Engineer: This site on a muconolactone isomerase domain-containing protein from Pseudomonadota mixes greasy side chains with both positive and negative charges. How does an antibody Fv cover the former while satisfying the latter?

The target sequence: MKVFAIASPTASLTPQAIESHMPAEVHDTVRMYLSGKVDQFWFQEKAGPIFLMDVPSLEDAKATLDALPLVADGLMSYELRPVVPLMPLARLIPAK

The starting Fv: VH: EVQLVESGGGLVQPGGSLRLSCAASGFTLYNIRLHWVRQAPGKGLEWVGLIAPQVGIIIYDPKFQDRATISADNSKNTAYLQMNSLRAEDTAVYYCARGTVNSLDYWGQGTLVTVSS VL: DIQMTQSPSSLSASVGDRVTITCRASRDISKDFNWYQQKPGKAPKVLIYYANNLKEGVPSRFSGSGSGTDYTLTISSLQPEDFATYYCLQLFDTPWTFGQGTKVEIK

Predicted complex (target, then binder):
């Protein structure tokens, strides 16, 4: 399934916490992409990543994100939005 | 339809080199991870390495690091495996495989490399 | 490197038998784990990803289970087309590593 994961910092996030976590966070983010759990990624200024994930379930998406260093230490959270293709486009075209 | 087609295999002398090609169709190689996996006759599967063109990452199994080069030409939608200093134990079928959905979900048919005198 | 120990290396079974194949990882791989089937002269194909999710088109007699270091493939009722070699793969960290394979033969 495709899932958008949208990051938000928590009140506990500080510049020092970002600096100390970033090496492990980058390493784990790269592993997610290489294993195919993340198809695409973007960065929200002042808020953090947006991932387009490709995983079996929302539970698997959450488990994957919970292992990220920033989430594990309560410094970041992710909102999960499962999506499907806009499949009924042909139904939106009126037959005359 | 998704297809991967390997080519460039054949007979080579010990110490020689080969460049294998993996032509992709039905998807854009730039957007995925492309892996090379080999299998010696009667033996198991062995991961050689990967290329992730979008992020500019190429990773090898350390045993191949000094004599293998993986590359991609996005304009041809094709990945390559260059192997140098070939030995008899490099005789294998070489597969390319697409890495998506936490798996190697599509494989080519393989190309046979034979290293012998 | 993460070692994958697959067992048994081969087995003989009859049509209708329940077959189990196991893989053990040298460390926790967090269900970043696949099962592949390979028939002679053919490329492998993925049966199961994320340890327990069937690939589309794979018959329901195949199932995967496990977490952490220990993973199992079960074929609930072996069919003639299931005589093949099976491989596990960890994809938690590079280099990705396959198990040694399990050849399933007709008794």
């Amino acid at each position: 399934m495709k899932v958008f994961a949208i990051a938000s910092p928590t009140a506990s996030l500080t510049p020092q916490a970002i600096e100390s976590h970033m090496p492990a966070e980058v390493h784990d983010t790269v592993r997610m992409y290489l294993s195919g759990k993340v198809d695409q990624f973007w960065f929200q200024e002042k808020a953090g990543p947006i991932f387009l994930m490709d995983v079996p379930s929302l539970e698997d998406a959450k488990a994957t994100l919970d292992a990220l260093p920033l989430v594990a230490d309560g410094l970041m959270s992710y909102e999960l939005r499962p999506v499907v293709p806009l499949m009924p486009l042909a139904r939106l075209i009126p037959a005359k | 339809e998704v297809q991967l087609v390997e080519s460039g295999g054949g007979l080579v002398q010990p110490g020689g080199s080969l460049r294998l090609s993996c032509a992709a169709s039905g998807f854009t190689l730039y957007n995925i991870r492309l892996h090379w996996v080999r299998q010696a006759p009667g033996k198991g599967l062995e991961w050689v390495g990967l290329i992730a063109p979008q992020v500019g990452i190429i990773i090898y199994d350390p045993k191949f690091q000094d004599r293998a080069t993986i590359s991609a030409d996005n304009s041809k939608n094709t990945a390559y495996l260059q192997m140098n200093s070939l030995r008899a134990e490099d005789t294998a079928v070489y597969y390319c495989a697409r890495g998506t959905v936490n798996s190697l979900d599509y494989w080519g048919q393989g190309t046979l490399v034979t290293v012998s005198s | 490197d993460i070692q994958m120990t697959q067992s048994p290396s081969s087995l003989s079974a009859s049509v209708g038998d329940r077959v189990t194949i196991t893989c053990r990882a040298s460390r926790d791989i967090s269900k970043d784990f696949n099962w592949y089937q390979q028939k002679p002269g053919k490329a492998p194909k993925v049966l199961i990803y994320y340890a327990n999710n069937l690939k589309e088109g794979v018959p329901s007699r195949f199932s995967g289970s496990g977490s952490g270091t220990d993973y199992t493939l079960t074929i609930s009722s072996l069919q003639p087309e299931d005589f093949a070699t099976y491989y596990c793969l960890q994809l938690f960290d590079t280099p990705w590593t396959f198990g040694q394979g399990t050849k399933v033969e007709i008794k």

Analyst: It meets a helix bearing target Arg31, Tyr33, Leu34 and Ser35, plus nearby Lys37, Asp39, Asp54, Pro56 and Asp60. All structures and binding effects here are computed and would need experimental confirmation. HC and LC mark the binder's heavy and light chains, each numbered sequentially; unmarked residues are the target's. Each trial is compared with the template, the best design so far.

Engineer: Would HC p.Arg33Phe with LC p.Phe92Tyr hurt the binder's grip?

Analyst: Yes, predicted binding weakens sharply. HC Phe33 still lies against target Tyr33 and Leu34, but loses arginine's salt bridge to Asp39 and hydrogen bond to the Tyr33 backbone. LC Tyr92 stays on Arg31, so the lost polar contacts are the likelier cause.

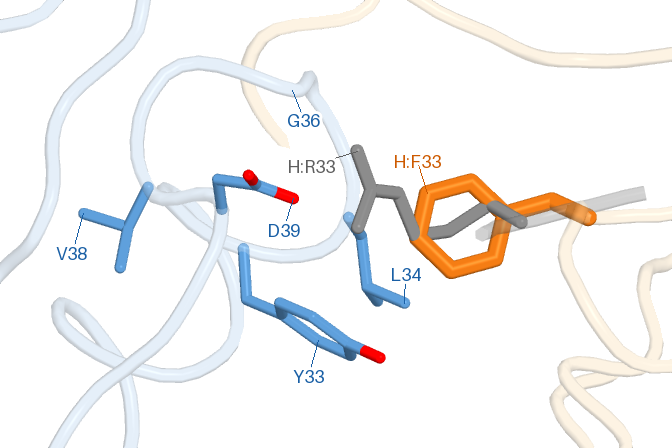
HC p.Arg33Phe near target Tyr33, Leu34 and Asp39, with the old side chain gray, the new one orange and target residues blue. Only one of the repeated predictions is pictured each time, with dashes for its possible hydrogen bonds; the text follows the consensus of the predictions, so the two can differ.

Engineer: Is HC p.Gln54Ala with HC p.Leu104Glu neutral?

Analyst: No, it's predicted to be beneficial, and becomes the template. HC Ala54 gives up a hydrogen bond to target Tyr33, and neither residue at HC 104 makes steady contact. The benefit may be indirect: HC Val101 takes over the backbone bond to Ser35 from HC Asn102, and HC Thr100 settles against Ser35 and Gly36.

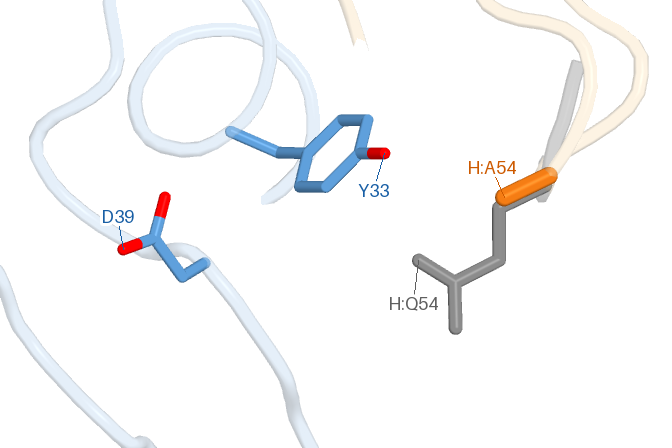
HC p.Gln54Ala with target Tyr33 and Asp39.

Engineer: Imagine the template with LC p.Arg27Glu and LC p.Tyr50Asn. How would affinity compare?

Analyst: Predicted affinity is lower. LC Glu27 removes a positive charge near target Arg31 but forms no lasting contact. LC Tyr50 spans Lys37, Pro56 and Asp60, whereas asparagine reaches only Pro56, so lost coverage may outweigh the electrostatic relief.

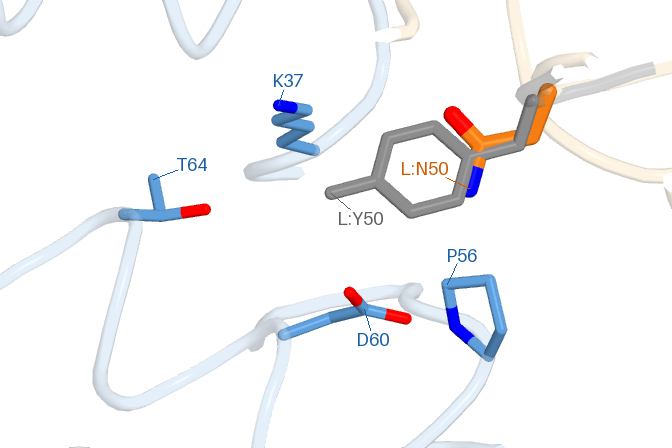
LC p.Tyr50Asn with target Lys37, Pro56 and Asp60.

Engineer: What do LC p.Leu91Ala and LC p.Phe92Trp do to the interaction?

Analyst: They tighten it in the model, and both carry forward. LC Trp92 rests on target Arg31 as phenylalanine does, and adds a backbone hydrogen bond; its broader ring plausibly suits arginine's flat, charged end. LC 91 only grazes Ser35 either way, while HC Asn102 gains a hydrogen bond to Asp54. Neither substitution can be credited alone.

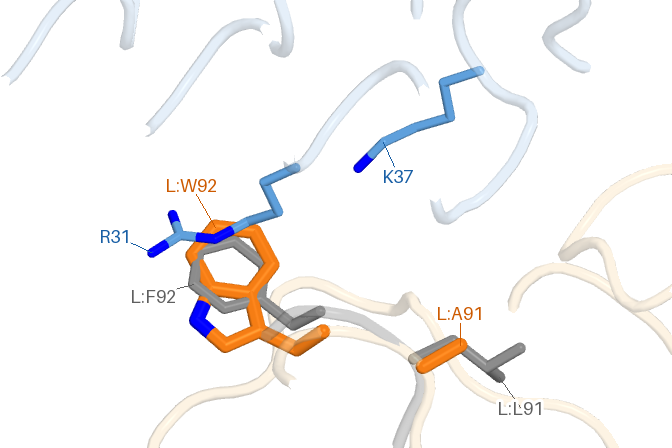
LC p.Phe92Trp and LC p.Leu91Ala with target Arg31 and Lys37.

Engineer: Does it bind better with HC p.Ala52Leu and LC p.Asp32Leu?

Analyst: No, the prediction is far worse, with no reliable placement on the target. Leucine cannot reproduce LC Asp32's salt bridge to Lys37, and extra bulk at HC 52 might crowd target Tyr33 and Leu34. Without a trustworthy structure, both are conjecture.

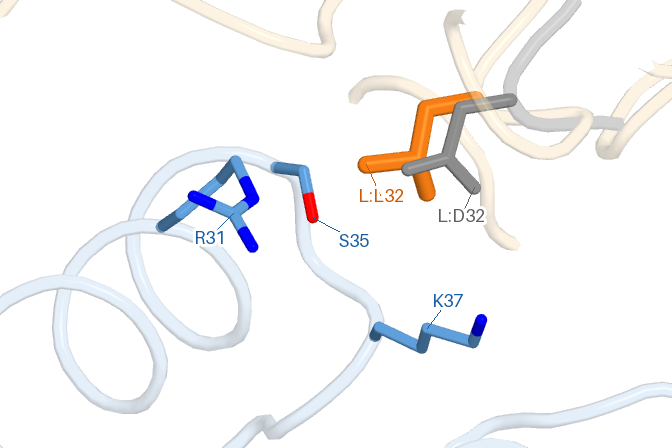
LC p.Asp32Leu with target Arg31, Ser35 and Lys37.

Engineer: Is it a worse binder after HC p.Asn102Asp and LC p.Asp32Glu?

Analyst: Yes, much worse by prediction, and its docking is uncertain. The template's HC Asn102 hydrogen-bonds to target Asp54 and the Gly36 backbone; aspartate would face Asp54 with a like charge. LC Glu32 keeps its charge but may be too long for the Lys37 pairing.

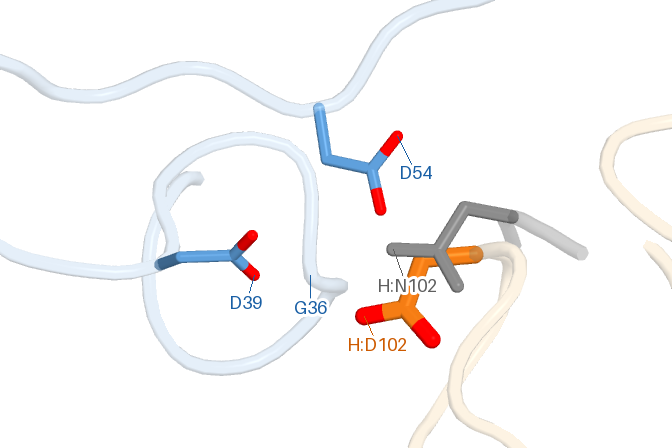
HC p.Asn102Asp with target Gly36, Asp39 and Asp54.

Engineer: Would HC p.Arg33Tyr with HC p.Val101Thr weaken the grip?

Analyst: Yes, a large loss is expected, and no dependable pose emerges. Tyrosine lacks the charge to pair with target Asp39, while threonine adds polarity where HC Val101 fits against Ser35 and Lys37. Either could contribute.

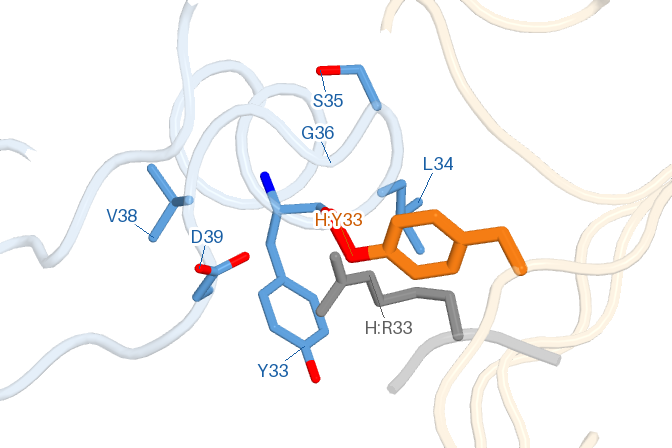
HC p.Arg33Tyr with target Tyr33, Leu34 and Asp39.

Engineer: Are LC p.Tyr50Thr and LC p.Asn53Leu neutral together?

Analyst: No, they're strongly detrimental in the model. LC Leu53 keeps asparagine's contact with target Pro56, but LC Thr50 scarcely reaches Pro56 and leaves Asp60. The salt bridge from LC Lys31 to Asp60 and HC Asn102's contacts with Asp54 also vanish, suggesting the ring supports a wider patch.

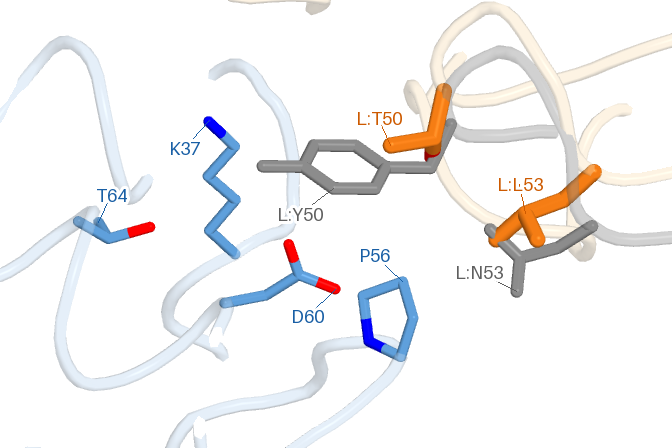
LC p.Tyr50Thr and LC p.Asn53Leu with target Lys37, Pro56 and Asp60.

Engineer: How would affinity compare with HC p.Thr100Ser and LC p.Asn53Arg?

Analyst: Predicted affinity is lower than the template's. LC Arg53 stays on target Pro56 and adds a salt bridge to Asp60, but HC Ser100, lacking threonine's methyl, largely loses touch with Gly36. The new charge pair may not repay that lost packing.

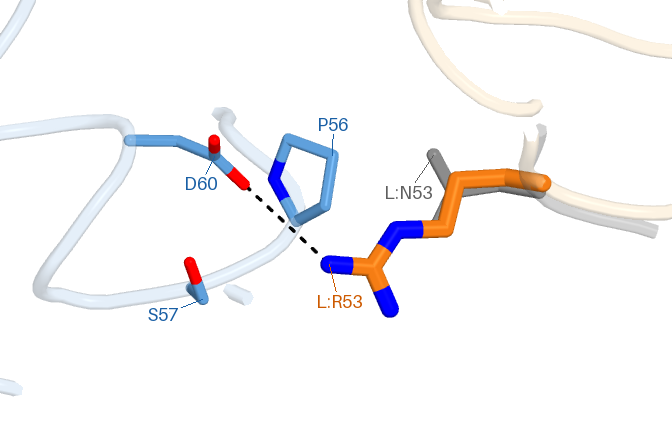
LC p.Asn53Arg with target Pro56, Ser57 and Asp60.

Engineer: What do HC p.Val101Thr and HC p.Asn102Glu do?

Analyst: They greatly loosen the modelled interaction. HC Thr101 touches target Gly36 instead of Ser35 and Lys37, losing the backbone bond to Ser35. HC Glu102 reaches the Met1 backbone, but replaces a hydrogen bond to Asp54 with probable repulsion.

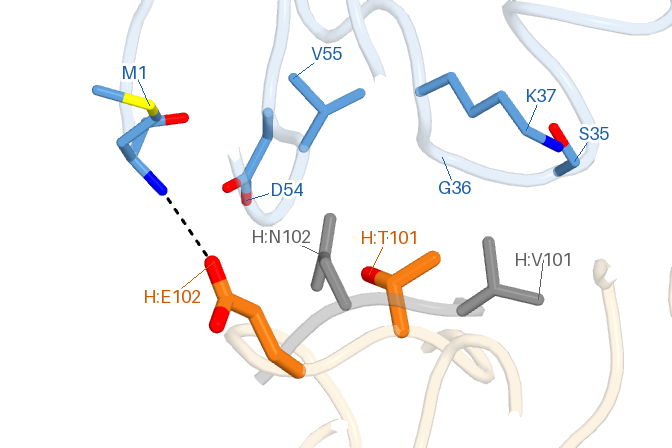
HC p.Asn102Glu and HC p.Val101Thr with target Met1, Ser35, Gly36 and Asp54.

Engineer: Does it bind better with HC p.Glu104Leu and LC p.Ala91Asn?

Analyst: No, predicted binding is far worse. Restoring HC Leu104 removes a like charge near target Asp54, and LC 91 remains marginal to Ser35, so their own contacts don't explain it. HC Thr100 leaves Gly36 and HC Val101 leaves Ser35, hinting at an effect on loop shape.

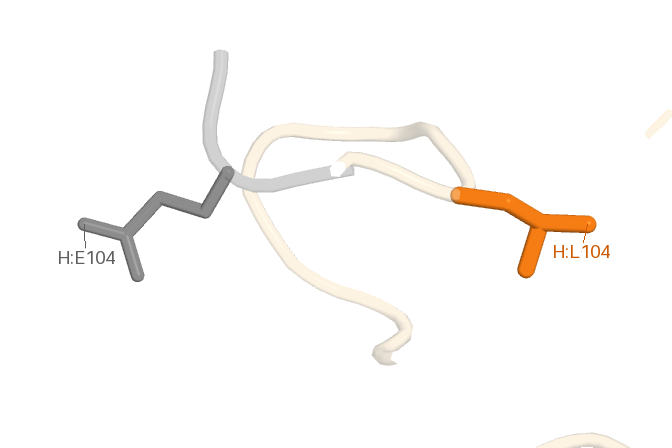
HC p.Glu104Leu, with the old binder laid onto the new pose and no target residue close enough to draw.

Engineer: Is it worse after HC p.Arg33Gly and LC p.Trp92Asp?

Analyst: Yes, considerably worse in the prediction. LC Asp92 keeps the backbone bond to target Arg31 and trades ring packing for a salt bridge. HC Gly33, with no side chain, abandons Tyr33, Leu34 and Asp39, probably too much for that bridge to offset.

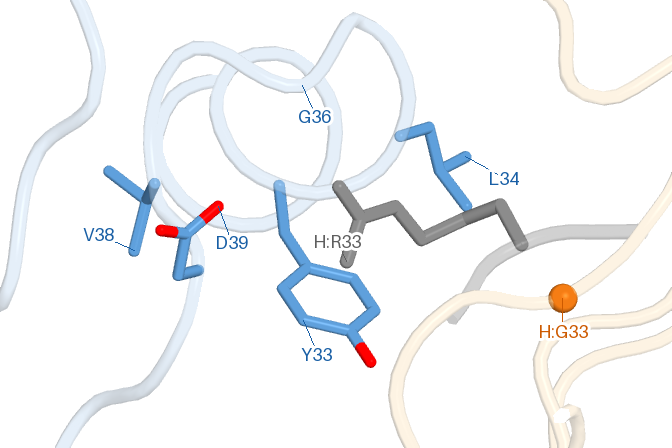
HC p.Arg33Gly with target Tyr33, Leu34 and Asp39.

Engineer: Would HC p.Val101His with LC p.Tyr50Asn hurt the grip?

Analyst: Yes, the computed grip is much weaker. HC His101 keeps valine's neighbours, target Ser35 and Lys37, and adds Gly36, but HC Thr100 loses Gly36. LC Asn50 again touches only Pro56, and LC Lys31's bridge to Asp60 disappears. Histidine may disturb the loop on top of the loss of the tyrosine.

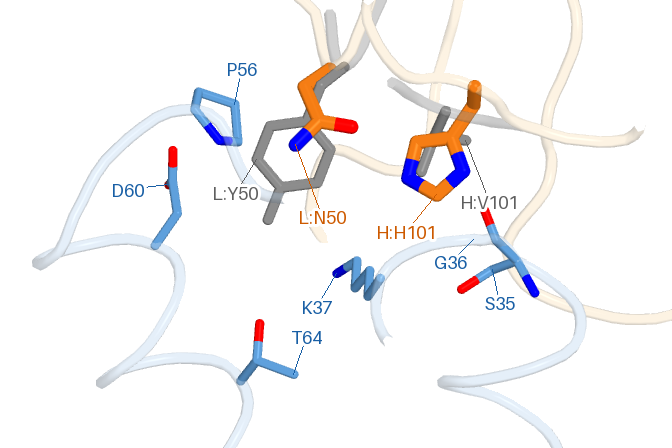
HC p.Val101His and LC p.Tyr50Asn with target Ser35, Lys37, Pro56 and Asp60.

Engineer: Is LC p.Asp32Arg with LC p.Trp96Tyr neutral?

Analyst: No, it's predicted to be very detrimental. LC Arg32 turns the salt bridge with target Lys37 into a meeting of positive charges, the likelier problem. LC Tyr96 replaces tryptophan's packing on Ser35 with hydrogen bonds to the Leu34 and Ser35 backbone, without rescuing the pair.

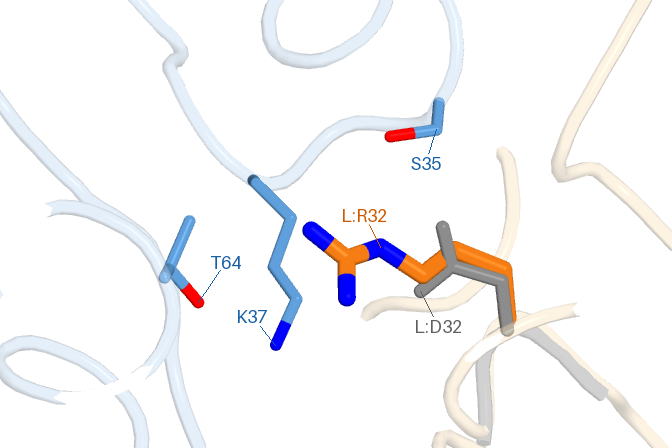
LC p.Asp32Arg with target Ser35, Lys37 and Thr64.

Engineer: Imagine adding LC p.Asn53Lys and LC p.Thr94Tyr. How would affinity compare?

Analyst: Expected affinity is far lower. LC Lys53 still touches target Pro56, and LC Tyr94 rests on Leu34, which threonine only brushes. These contacts don't account for the drop.

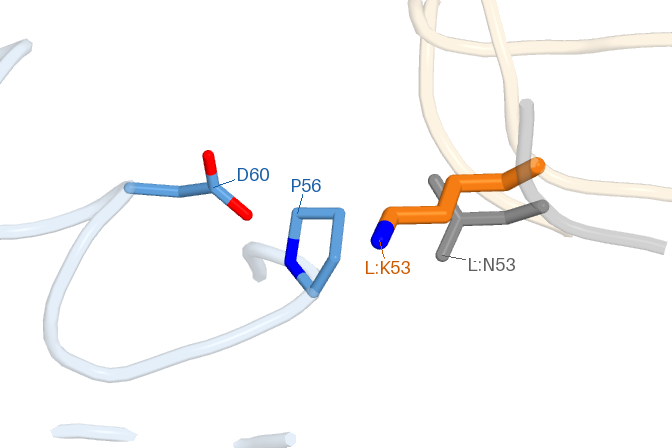
LC p.Asn53Lys with target Pro56 and Asp60.

Engineer: What do HC p.Val55Leu and HC p.Gly99Leu do to the interaction?

Analyst: They're predicted to tighten it, and both are kept. HC Leu55 contacts target Tyr33 and Phe41 as valine does, perhaps filling that aromatic patch better. HC 99 hardly touches Leu34 before or after, but LC Trp96 now reaches Leu34 and HC Asn102 bonds to the Asp54 backbone, while HC Ile57 leaves Val30. The credit can't be divided.

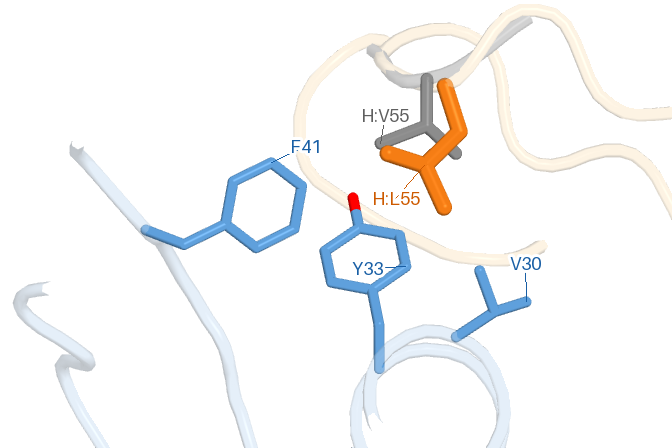
HC p.Val55Leu with target Val30, Tyr33 and Phe41.

Engineer: Which design is best overall?

Analyst: The one combining HC p.Gln54Ala, p.Val55Leu, p.Gly99Leu and p.Leu104Glu with LC p.Leu91Ala and p.Phe92Trp. Its predicted binding is far better than the starting Fv's, with a confidently modelled interface.

Its sequence: VH: EVQLVESGGGLVQPGGSLRLSCAASGFTLYNIRLHWVRQAPGKGLEWVGLIAPALGIIIYDPKFQDRATISADNSKNTAYLQMNSLRAEDTAVYYCARLTVNSEDYWGQGTLVTVSS VL: DIQMTQSPSSLSASVGDRVTITCRASRDISKDFNWYQQKPGKAPKVLIYYANNLKEGVPSRFSGSGSGTDYTLTISSLQPEDFATYYCLQAWDTPWTFGQGTKVEIK

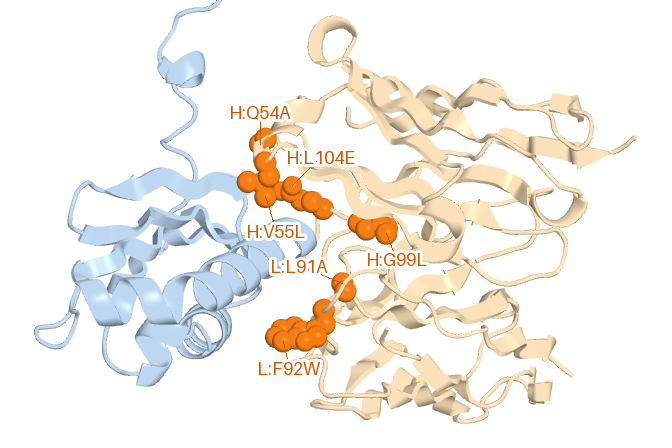
The whole final complex, target pale blue and binder pale orange, with side chains that differ from the start as orange spheres.

Engineer: What does this target want from a binder?

Analyst: Substitutions come in pairs, so single-position preferences are inferences. The predictions favor complementary charges: HC Arg33 for target Asp39, LC Asp32 for Lys37, LC Lys31 for Asp60 and LC Asp93 for Arg31. They favor broad rings, with LC Tyr50 over Pro56 and Asp60, LC Trp92 on Arg31, and LC Trp96 on Leu34 and Ser35. Aliphatic HC Leu55 suits Tyr33 and Phe41, compact HC Val101 fits against Ser35, and neutral amides serve at HC Asn102 beside Asp54 and LC Asn53 beside Pro56.

They disfavor removing the HC 33 charge, shrinking LC 50, placing an acid at HC 102, or replacing LC Asp32, even with glutamate. In these models, a new salt bridge does not make up for losing established contacts.